Biochemist: A phenylalanine in a helix of the archaeal small ribosomal subunit protein uS19 sits in the middle of the site that this nanobody is modelled to cover.

The target is MVERIAFKGMLPAEAAGIDAAQYSKLIKSRQRRWLKRNSLQLRELNEKIEHAKASGSTSPIKTRTREALIMPSWVGLSFDIYNGKEYQHVEIQPAMLGHRLGEFVYSTRRVQHSAPGIKATRGSKFLSQK

The starting nanobody is QVQLQESGGGLVQAGGSLRLSCAASEHISSFWLLGWFRQAPGKEREFVAAILADVTPTYYADSVKGRFTISRDNAKRTQYLQMSSLKPEDTAVYYCAAKEEPGVSFNPEDYDYWGQGTQVTVSS

The two are predicted to dock like this:
């Protein structure tokens, strides 16, 4: 048995068993607002998940919604998540709660502003603290 | 300060195996993503492999898939790169790296901490 804390002080089995209402109280307010604003995308994704479960399919659930907040009911399911070029396979684990799908796939898009117009200012301050 | 130290490099014949280690001064759970990069003379540093610090997904460059395996032992604050079926083109300085912020990246600029590098030389 894994003894490591998975989410908000809970062990993996505990974290996987929390319901949506409990989860809503534990996530950040920004994440709660996202859930409200994106209920249509979540509904469509949840329909895919329910269809896969009802059909007994072992095929990964395909989605392009990288910003989707990972829900407790998804733990144990496999997803193929589009990264802008291809689908990447991810099996949902309890320690992924509180995070979004896109945090577990690489991105082929670089932020154009990663060019270092202000690197020295930020890096100098940040380095002295680390 | 976070410090990373590679070990296990050396000279090996083509077809051989080698295991690199990277010890961290911080607990692995302080990071989001652990990675290995390599740099051959006259070339840019390129992605080799990465592993999430607290969950199981791993990622590999196409050139090493099926031959290299990244792993970690969080209790020992160490990540590993097991290299098999080595080829002369795998010759490079190998660097371990760690990324604090969520997200998976193959871009060296997105990693916050770096080791000093260990030389791997594969002779034909």
């Amino acid at each position: 048995m894994v003894e490591r804390i998975a989410f908000k002080g809970m062990l993996p089995a505990e974290a996987a068993g929390i319901d949506a209402a409990q989860y809503s109280k534990l996530i950040k307010s920004r994440q709660r607002r996202w859930l409200k604003r994106n209920s249509l995308q979540l509904r469509e994704l949840n329909e895919k998940i329910e269809h896969a479960k009802a059909s007994g399919s072992t095929s990964p659930i395909k989605t392009r919604t990288r910003e989707a907040l990972i829900m407790p009911s998804w733990v144990g399911l496999s997803f193929d998540i589009y990264n802008g070029k291809e689908y990447q396979h991810v099996e949902i684990q309890p320690a992924m709660l509180g995070h979004r799908l896109g945090e577990f796939v690489y991105s082929t898009r670089r932020v154009q502003h990663s060019a270092p117009g202000i690197k020295a200012t930020r890096g100098s301050k940040f380095l002295s603290q680390k | 300060q976070v410090q990373l130290q590679e070990s296990g490099g050396g000279l090996v014949q083509a077809g051989g195996s080698l295991r690199l280690s990277c010890a961290a001064s911080e607990h692995i759970s302080s990071f989001w993503l652990l990675g290995w990069f390599r740099q051959a003379p006259g070339k840019e540093r390129e992605f080799v492999a990465a592993i999430l610090a607290d969950v199981t997904p791993t990622y590999y460059a196409d050139s090493v898939k099926g031959r290299f395996t990244i792993s970690r032992d969080n209790a020992k604050r160490t990540q590993y790169l097991q290299m098999s079926s080595l080829k002369p083109e795998d010759t490079a300085v190998y660097y371990c790296a760690a990324k604090e912020e969520p997200g998976v990246s193959f871009n060296p600029e997105d990693y916050d901490y770096w080791g000093q590098g260990t030389q791997v030389t594969v002779s034909s």

Numbering runs sequentially along each chain, not by an antibody scheme. What surrounds that ring?

Structural biologist: It is the target's Phe104, contacted by the binder's Trp32 in CDR1, Leu52, Val55 and Tyr59 in CDR2, and Val104 in CDR3. Every structure and every verdict on binding here is computed, not measured.

Biochemist: The binder's Leu52 packs against that phenylalanine. What does Leu52Val do?

Structural biologist: It scores below the starting design, and no reliable pose emerges. Valine is shorter and branches close to the backbone, so it may fail to reach the ring.

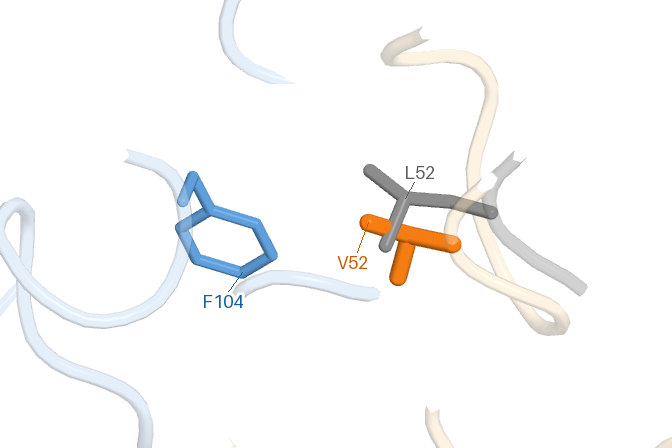
Leu52Val beside the target's Phe104, with the old side chain gray, the new one orange and target residues blue. Only one of the repeated predictions is pictured each time, with dashes for its possible hydrogen bonds; the text goes by what most predictions agree on, which may be fewer bonds.

Biochemist: The binder's Trp32 lies against the target's His99, Glu103 and Phe104. What about Trp32Asn?

Structural biologist: Computed binding goes down sharply, and the mutant cannot be placed with confidence. A small polar amide probably cannot replace the broad surface of the indole.

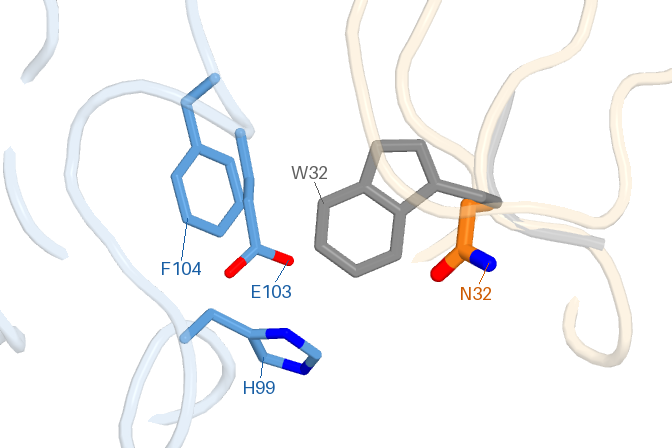
Trp32Asn with the target's His99, Glu103 and Phe104.

Biochemist: Asp54 in CDR2 packs on the target's Arg4 and forms a salt bridge with it. How does Asp54Arg fare?

Structural biologist: It is predicted to improve binding and becomes the best design so far. The binder shifts, the salt bridge is gone, and its Arg54 only grazes the target's Ala95. Those contacts don't explain the gain, though the new placement may contribute.

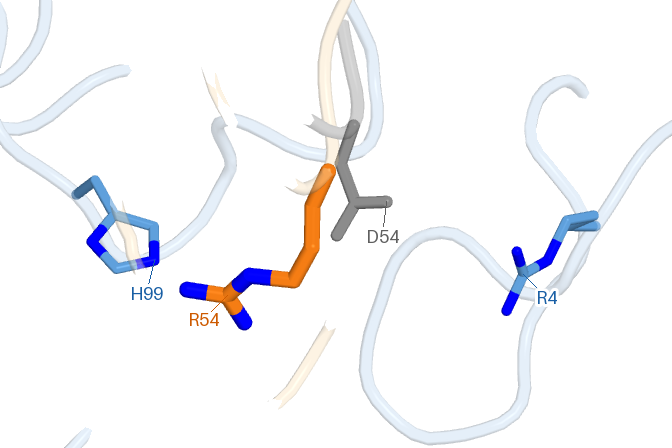
Asp54Arg with the target's Arg4 and His99.

Biochemist: With Arg54 in place, take Glu109Asn. That CDR3 glutamate has no stable contact with the target.

Structural biologist: The mutant scores level with the best design so far and is not kept. The pose moves, but the asparagine finds no lasting partner either, so the lost charge seems unimportant.

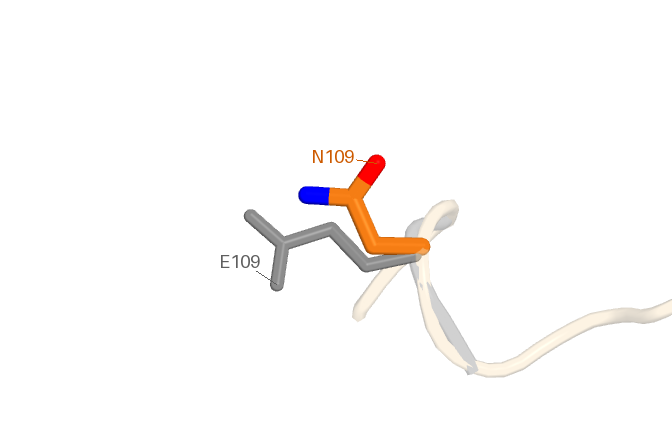
Glu109Asn, with no target residue close enough to draw.

Biochemist: The binder's Thr56 packs on the target's Gln93 and hydrogen-bonds to it through backbone and side chain, while its Pro102 brushes the target's Glu103. And Thr56Gly + Pro102Gly?

Structural biologist: The pair is predicted to destabilize the complex severely, leaving no trustworthy pose. Glycines remove side-chain contacts and may loosen both loops, but neither substitution can be blamed individually.

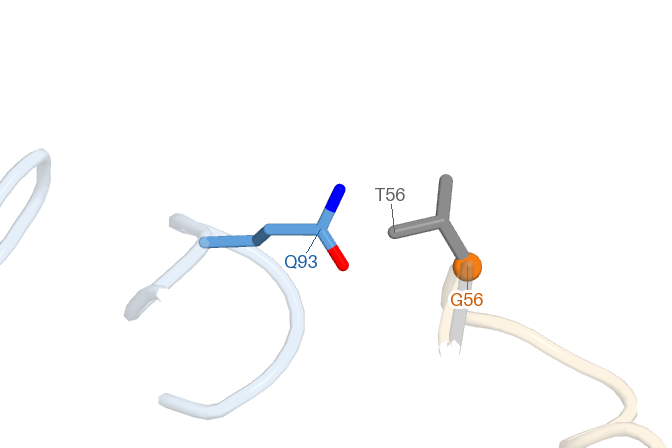
Thr56Gly with the target's Gln93.

Biochemist: Asn107 in CDR3 makes no consistent target contact. What happens with Asn107Arg?

Structural biologist: Computed binding is essentially unchanged, so the asparagine stays. In a shifted pose, the new arginine lies near the target's Arg110. Like charges should repel, but perhaps solvent screens this pair.

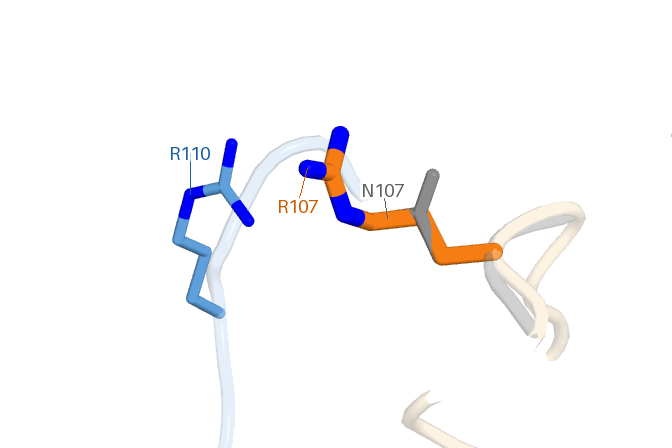
Asn107Arg with the target's Arg110.

Biochemist: Back at the binder's Glu109, still without a steady partner, what does Glu109Val give?

Structural biologist: It scores about the same and is left behind. The pose changes and the valine skims the target's Ser114 and Pro116, probably burying too little surface to matter.

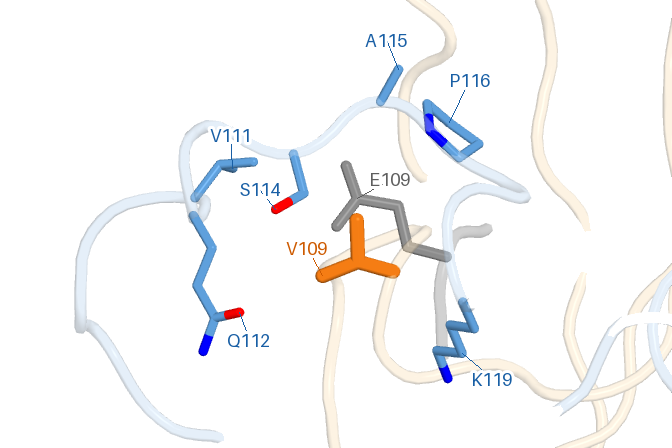
Glu109Val near the target's Ser114, Ala115 and Pro116.

Biochemist: The binder's Gly103 is only just in contact with the target's Glu103. How about Gly103Ser?

Structural biologist: Predicted binding holds steady, and the glycine remains. Despite a shift in pose, the serine makes the same marginal contact, so its hydroxyl appears to add little.

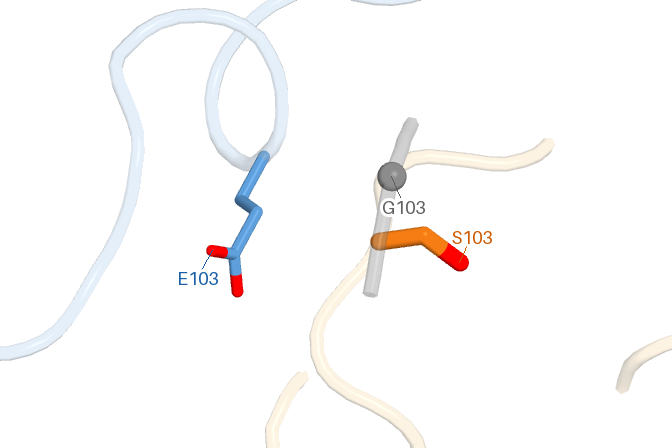
The binder's Gly103Ser beside the target's Glu103.

Biochemist: Trp32Leu puts an aliphatic side chain where the indole covers the target's His99, Glu103 and Phe104. What is the result?

Structural biologist: It scores far below the best design so far, with no dependable pose. Since asparagine and leucine both fare badly, I infer that this spot needs a large, flat ring and that hydrophobicity alone is insufficient.

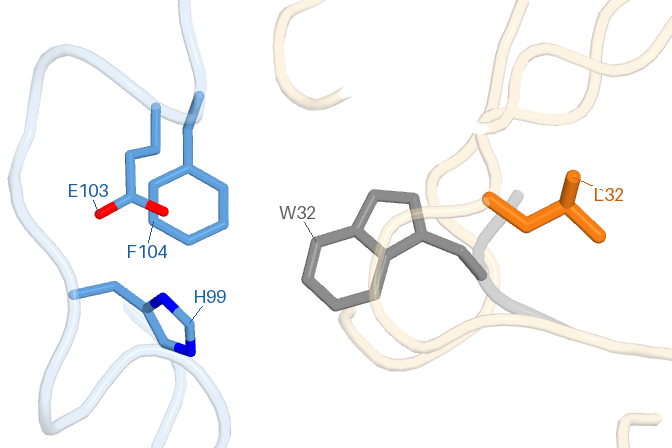
Trp32Leu with the target's His99, Glu103 and Phe104.

Biochemist: The binder's Gly103 grazes the target's Glu103, and its Val104 rests on the target's Phe104, Val105 and Tyr106. What does Gly103Arg + Val104Ile do?

Structural biologist: Together they are predicted to impair binding. In the altered pose, the isoleucine keeps valine's partners, the arginine finds no steady contact, and the binder's Tyr59 gains packing on the target's Gln88. Extra bulk may displace the loop, but the contacts don't show which substitution is responsible.

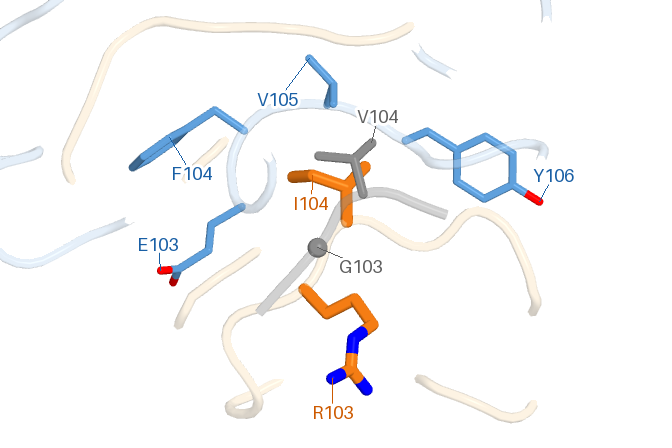
The binder's Gly103Arg + Val104Ile with the target's Glu103, Phe104, Val105 and Tyr106.

Biochemist: In the best design so far, the binder's Leu52 touches the target's Phe104 only lightly. What about Leu52Glu?

Structural biologist: Computed binding falls steeply, and no convincing pose is found. A carboxylate is probably costly beside that ring and near the target's Glu103. Taken with the valine, this suggests that both leucine's reach and its nonpolar character matter.

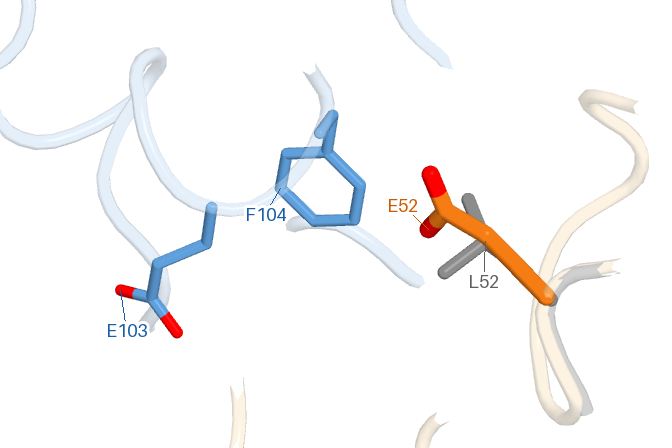
Leu52Glu with the target's Glu103 and Phe104.

Biochemist: And Asn107Asp, at the binder's unengaged CDR3 asparagine?

Structural biologist: It scores on a par with the best design so far and is not adopted. The pose shifts, and the new aspartate packs on the target's Arg110 and forms a salt bridge with it. The binder's Asp110 also pairs with that arginine, and its Asp112 with the target's Lys125. Since neither charge at position 107 changes the outcome, these ion pairs may barely repay the cost of shedding water.

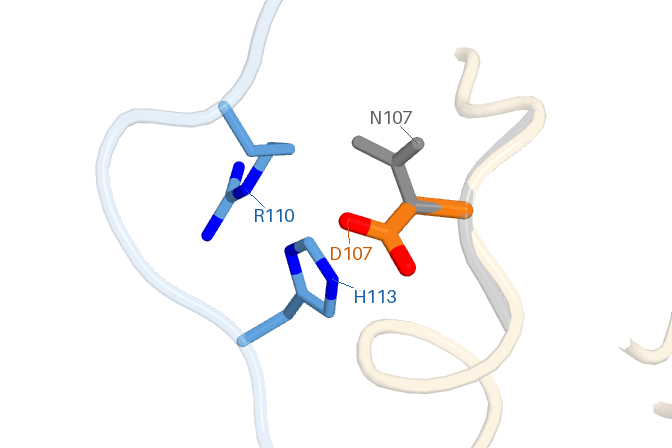
Asn107Asp with the target's Arg110 and His113.

Biochemist: The binder's Pro57 packs against the target's Met96, and its Pro102 brushes the target's Glu103. How does Pro57Arg + Pro102Ser come out?

Structural biologist: This mutant is predicted to stabilize the complex and becomes the best design so far. In a shifted pose, the binder's Arg57 hydrogen-bonds to the backbone of the target's His89 and Phe104 and packs on its Val90. The binder's Ser102 packs against the target's Glu103 and hydrogen-bonds to it. Elsewhere, the binder's Asn74 meets the target's Arg4, while its Thr56 keeps only the backbone hydrogen bond to the target's Gln93. Both new side chains are donors, which proline cannot be, and that plausibly helps, though the credit belongs to the pair.

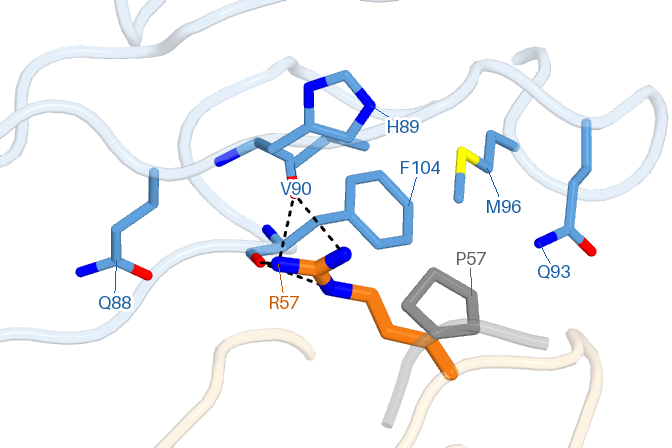
Pro57Arg among the target's His89, Val90, Met96 and Phe104.

Biochemist: On that background, neither Glu109 nor Asp112 in CDR3 holds a steady target contact. What about Glu109Trp + Asp112Trp?

Structural biologist: Computed binding goes down, so both acids stay. The pose moves, with the binder's Trp109 against the target's Ala115 and Ile118, and its Trp112 against the target's Lys119. The added packing doesn't explain the decline. Perhaps the rings draw CDR3 into a poorer position, or the acids suited this basic stretch of the target.

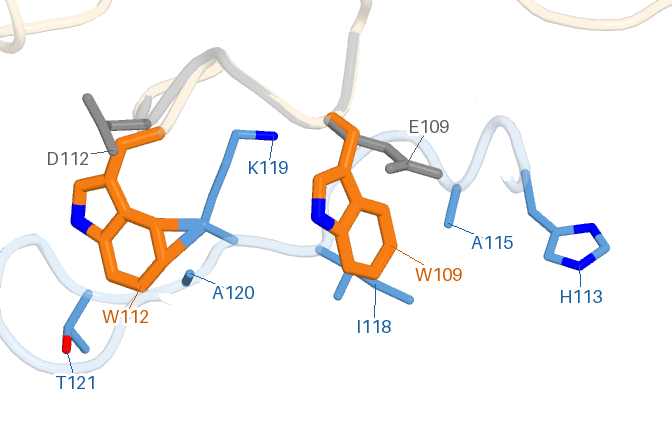
Glu109Trp + Asp112Trp near the target's Ala115, Ile118 and Lys119.

Biochemist: The binder's Tyr111 makes glancing contact with the target's Phe126. What does Tyr111Phe change?

Structural biologist: Predicted binding is much the same, and tyrosine is retained. The phenylalanine has no steady partner, and the binder's Asn74 loses the target's Arg4. Neither that contact nor the hydroxyl seems to contribute much.

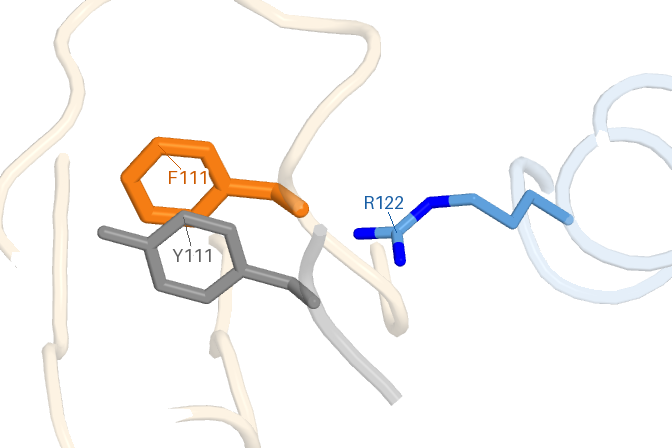
Tyr111Phe with the target's Arg122.

Biochemist: The binder's Tyr59 hydrogen-bonds to the backbone of the target's Phe104. And Tyr59His?

Structural biologist: It scores above the best design so far and takes its place. The hydrogen bond disappears, and the histidine only lightly touches the target's Gln88, Phe104 and Tyr106. The binder's Arg57 now also packs on that phenylalanine, while its Asn74 leaves the target's Arg4. The smaller ring may give the arginine room to settle.

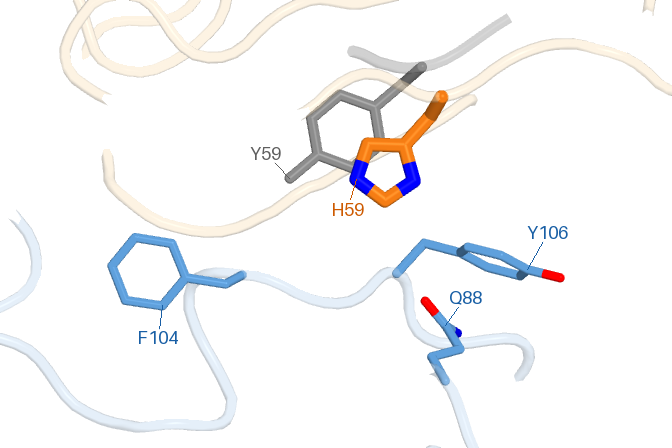
Tyr59His with the target's Gln88, Phe104 and Tyr106.

Biochemist: With His59 carried forward, the binder's Ser102 packs on the target's Glu103 and hydrogen-bonds to it. What does Ser102Met do?

Structural biologist: It is predicted to impair binding greatly, and no credible pose remains. Methionine cannot donate that hydrogen bond, but neither could the original proline, so its length may also crowd a spot suited to compact residues.

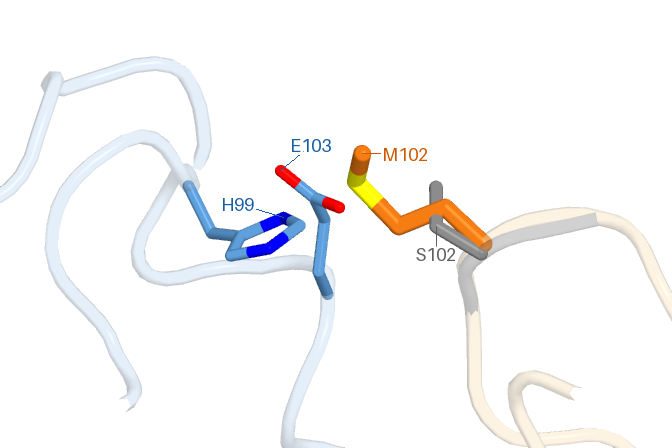
Ser102Met with the target's His99 and Glu103.

Biochemist: Which design comes out best overall?

Structural biologist: The one carrying Asp54Arg + Pro57Arg + Tyr59His + Pro102Ser. It scores far above the start, although its predicted interface is only moderately confident.

Its sequence is QVQLQESGGGLVQAGGSLRLSCAASEHISSFWLLGWFRQAPGKEREFVAAILARVTRTHYADSVKGRFTISRDNAKRTQYLQMSSLKPEDTAVYYCAAKEESGVSFNPEDYDYWGQGTQVTVSS

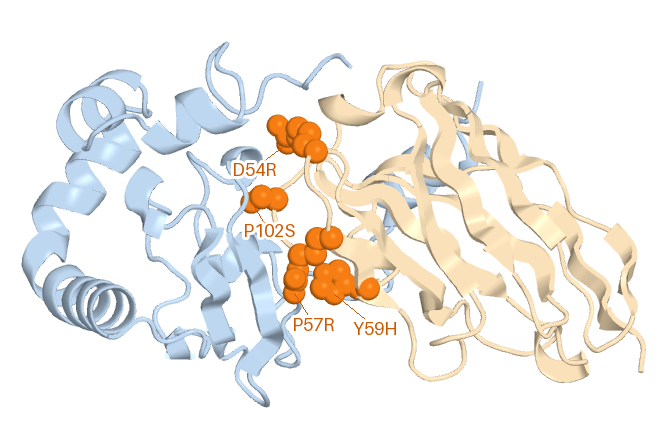
The final complex, with the target pale blue, the binder pale orange and the side chains that differ from the start as orange spheres.

Biochemist: So what does this target want from a binder?

Structural biologist: The predictions favor nonpolar cover around the target's Phe104, supplied by the binder's large aromatic Trp32 and aliphatic Leu52, Val55 and Val104, with its Phe106 against the target's Tyr106. Around that core they favor hydrogen-bond donors, taken as a pair: a long arginine at binder position 57 reaching the target's backbone, and a small serine at 102 meeting the target's Glu103. They also prefer histidine to tyrosine at binder position 59 and, for unclear reasons, arginine to aspartate at 54.

In the final model, the binder's framework Arg45 and Trp114 also pack on the target's Phe126, its Asp112 pairs with the target's Lys125, and its residues 109 and 111 make backbone hydrogen bonds to the target's Arg122. Single substitutions at binder positions 107, 109 and 111 make little computed difference.

On the binder, the predictions argue against shrinking Trp32, shortening or charging Leu52, and putting a long nonpolar side chain at 102. They also disfavor paired glycines at 56 and 102, added bulk at both 103 and 104, and paired tryptophans at 109 and 112, even though those rings add contacts.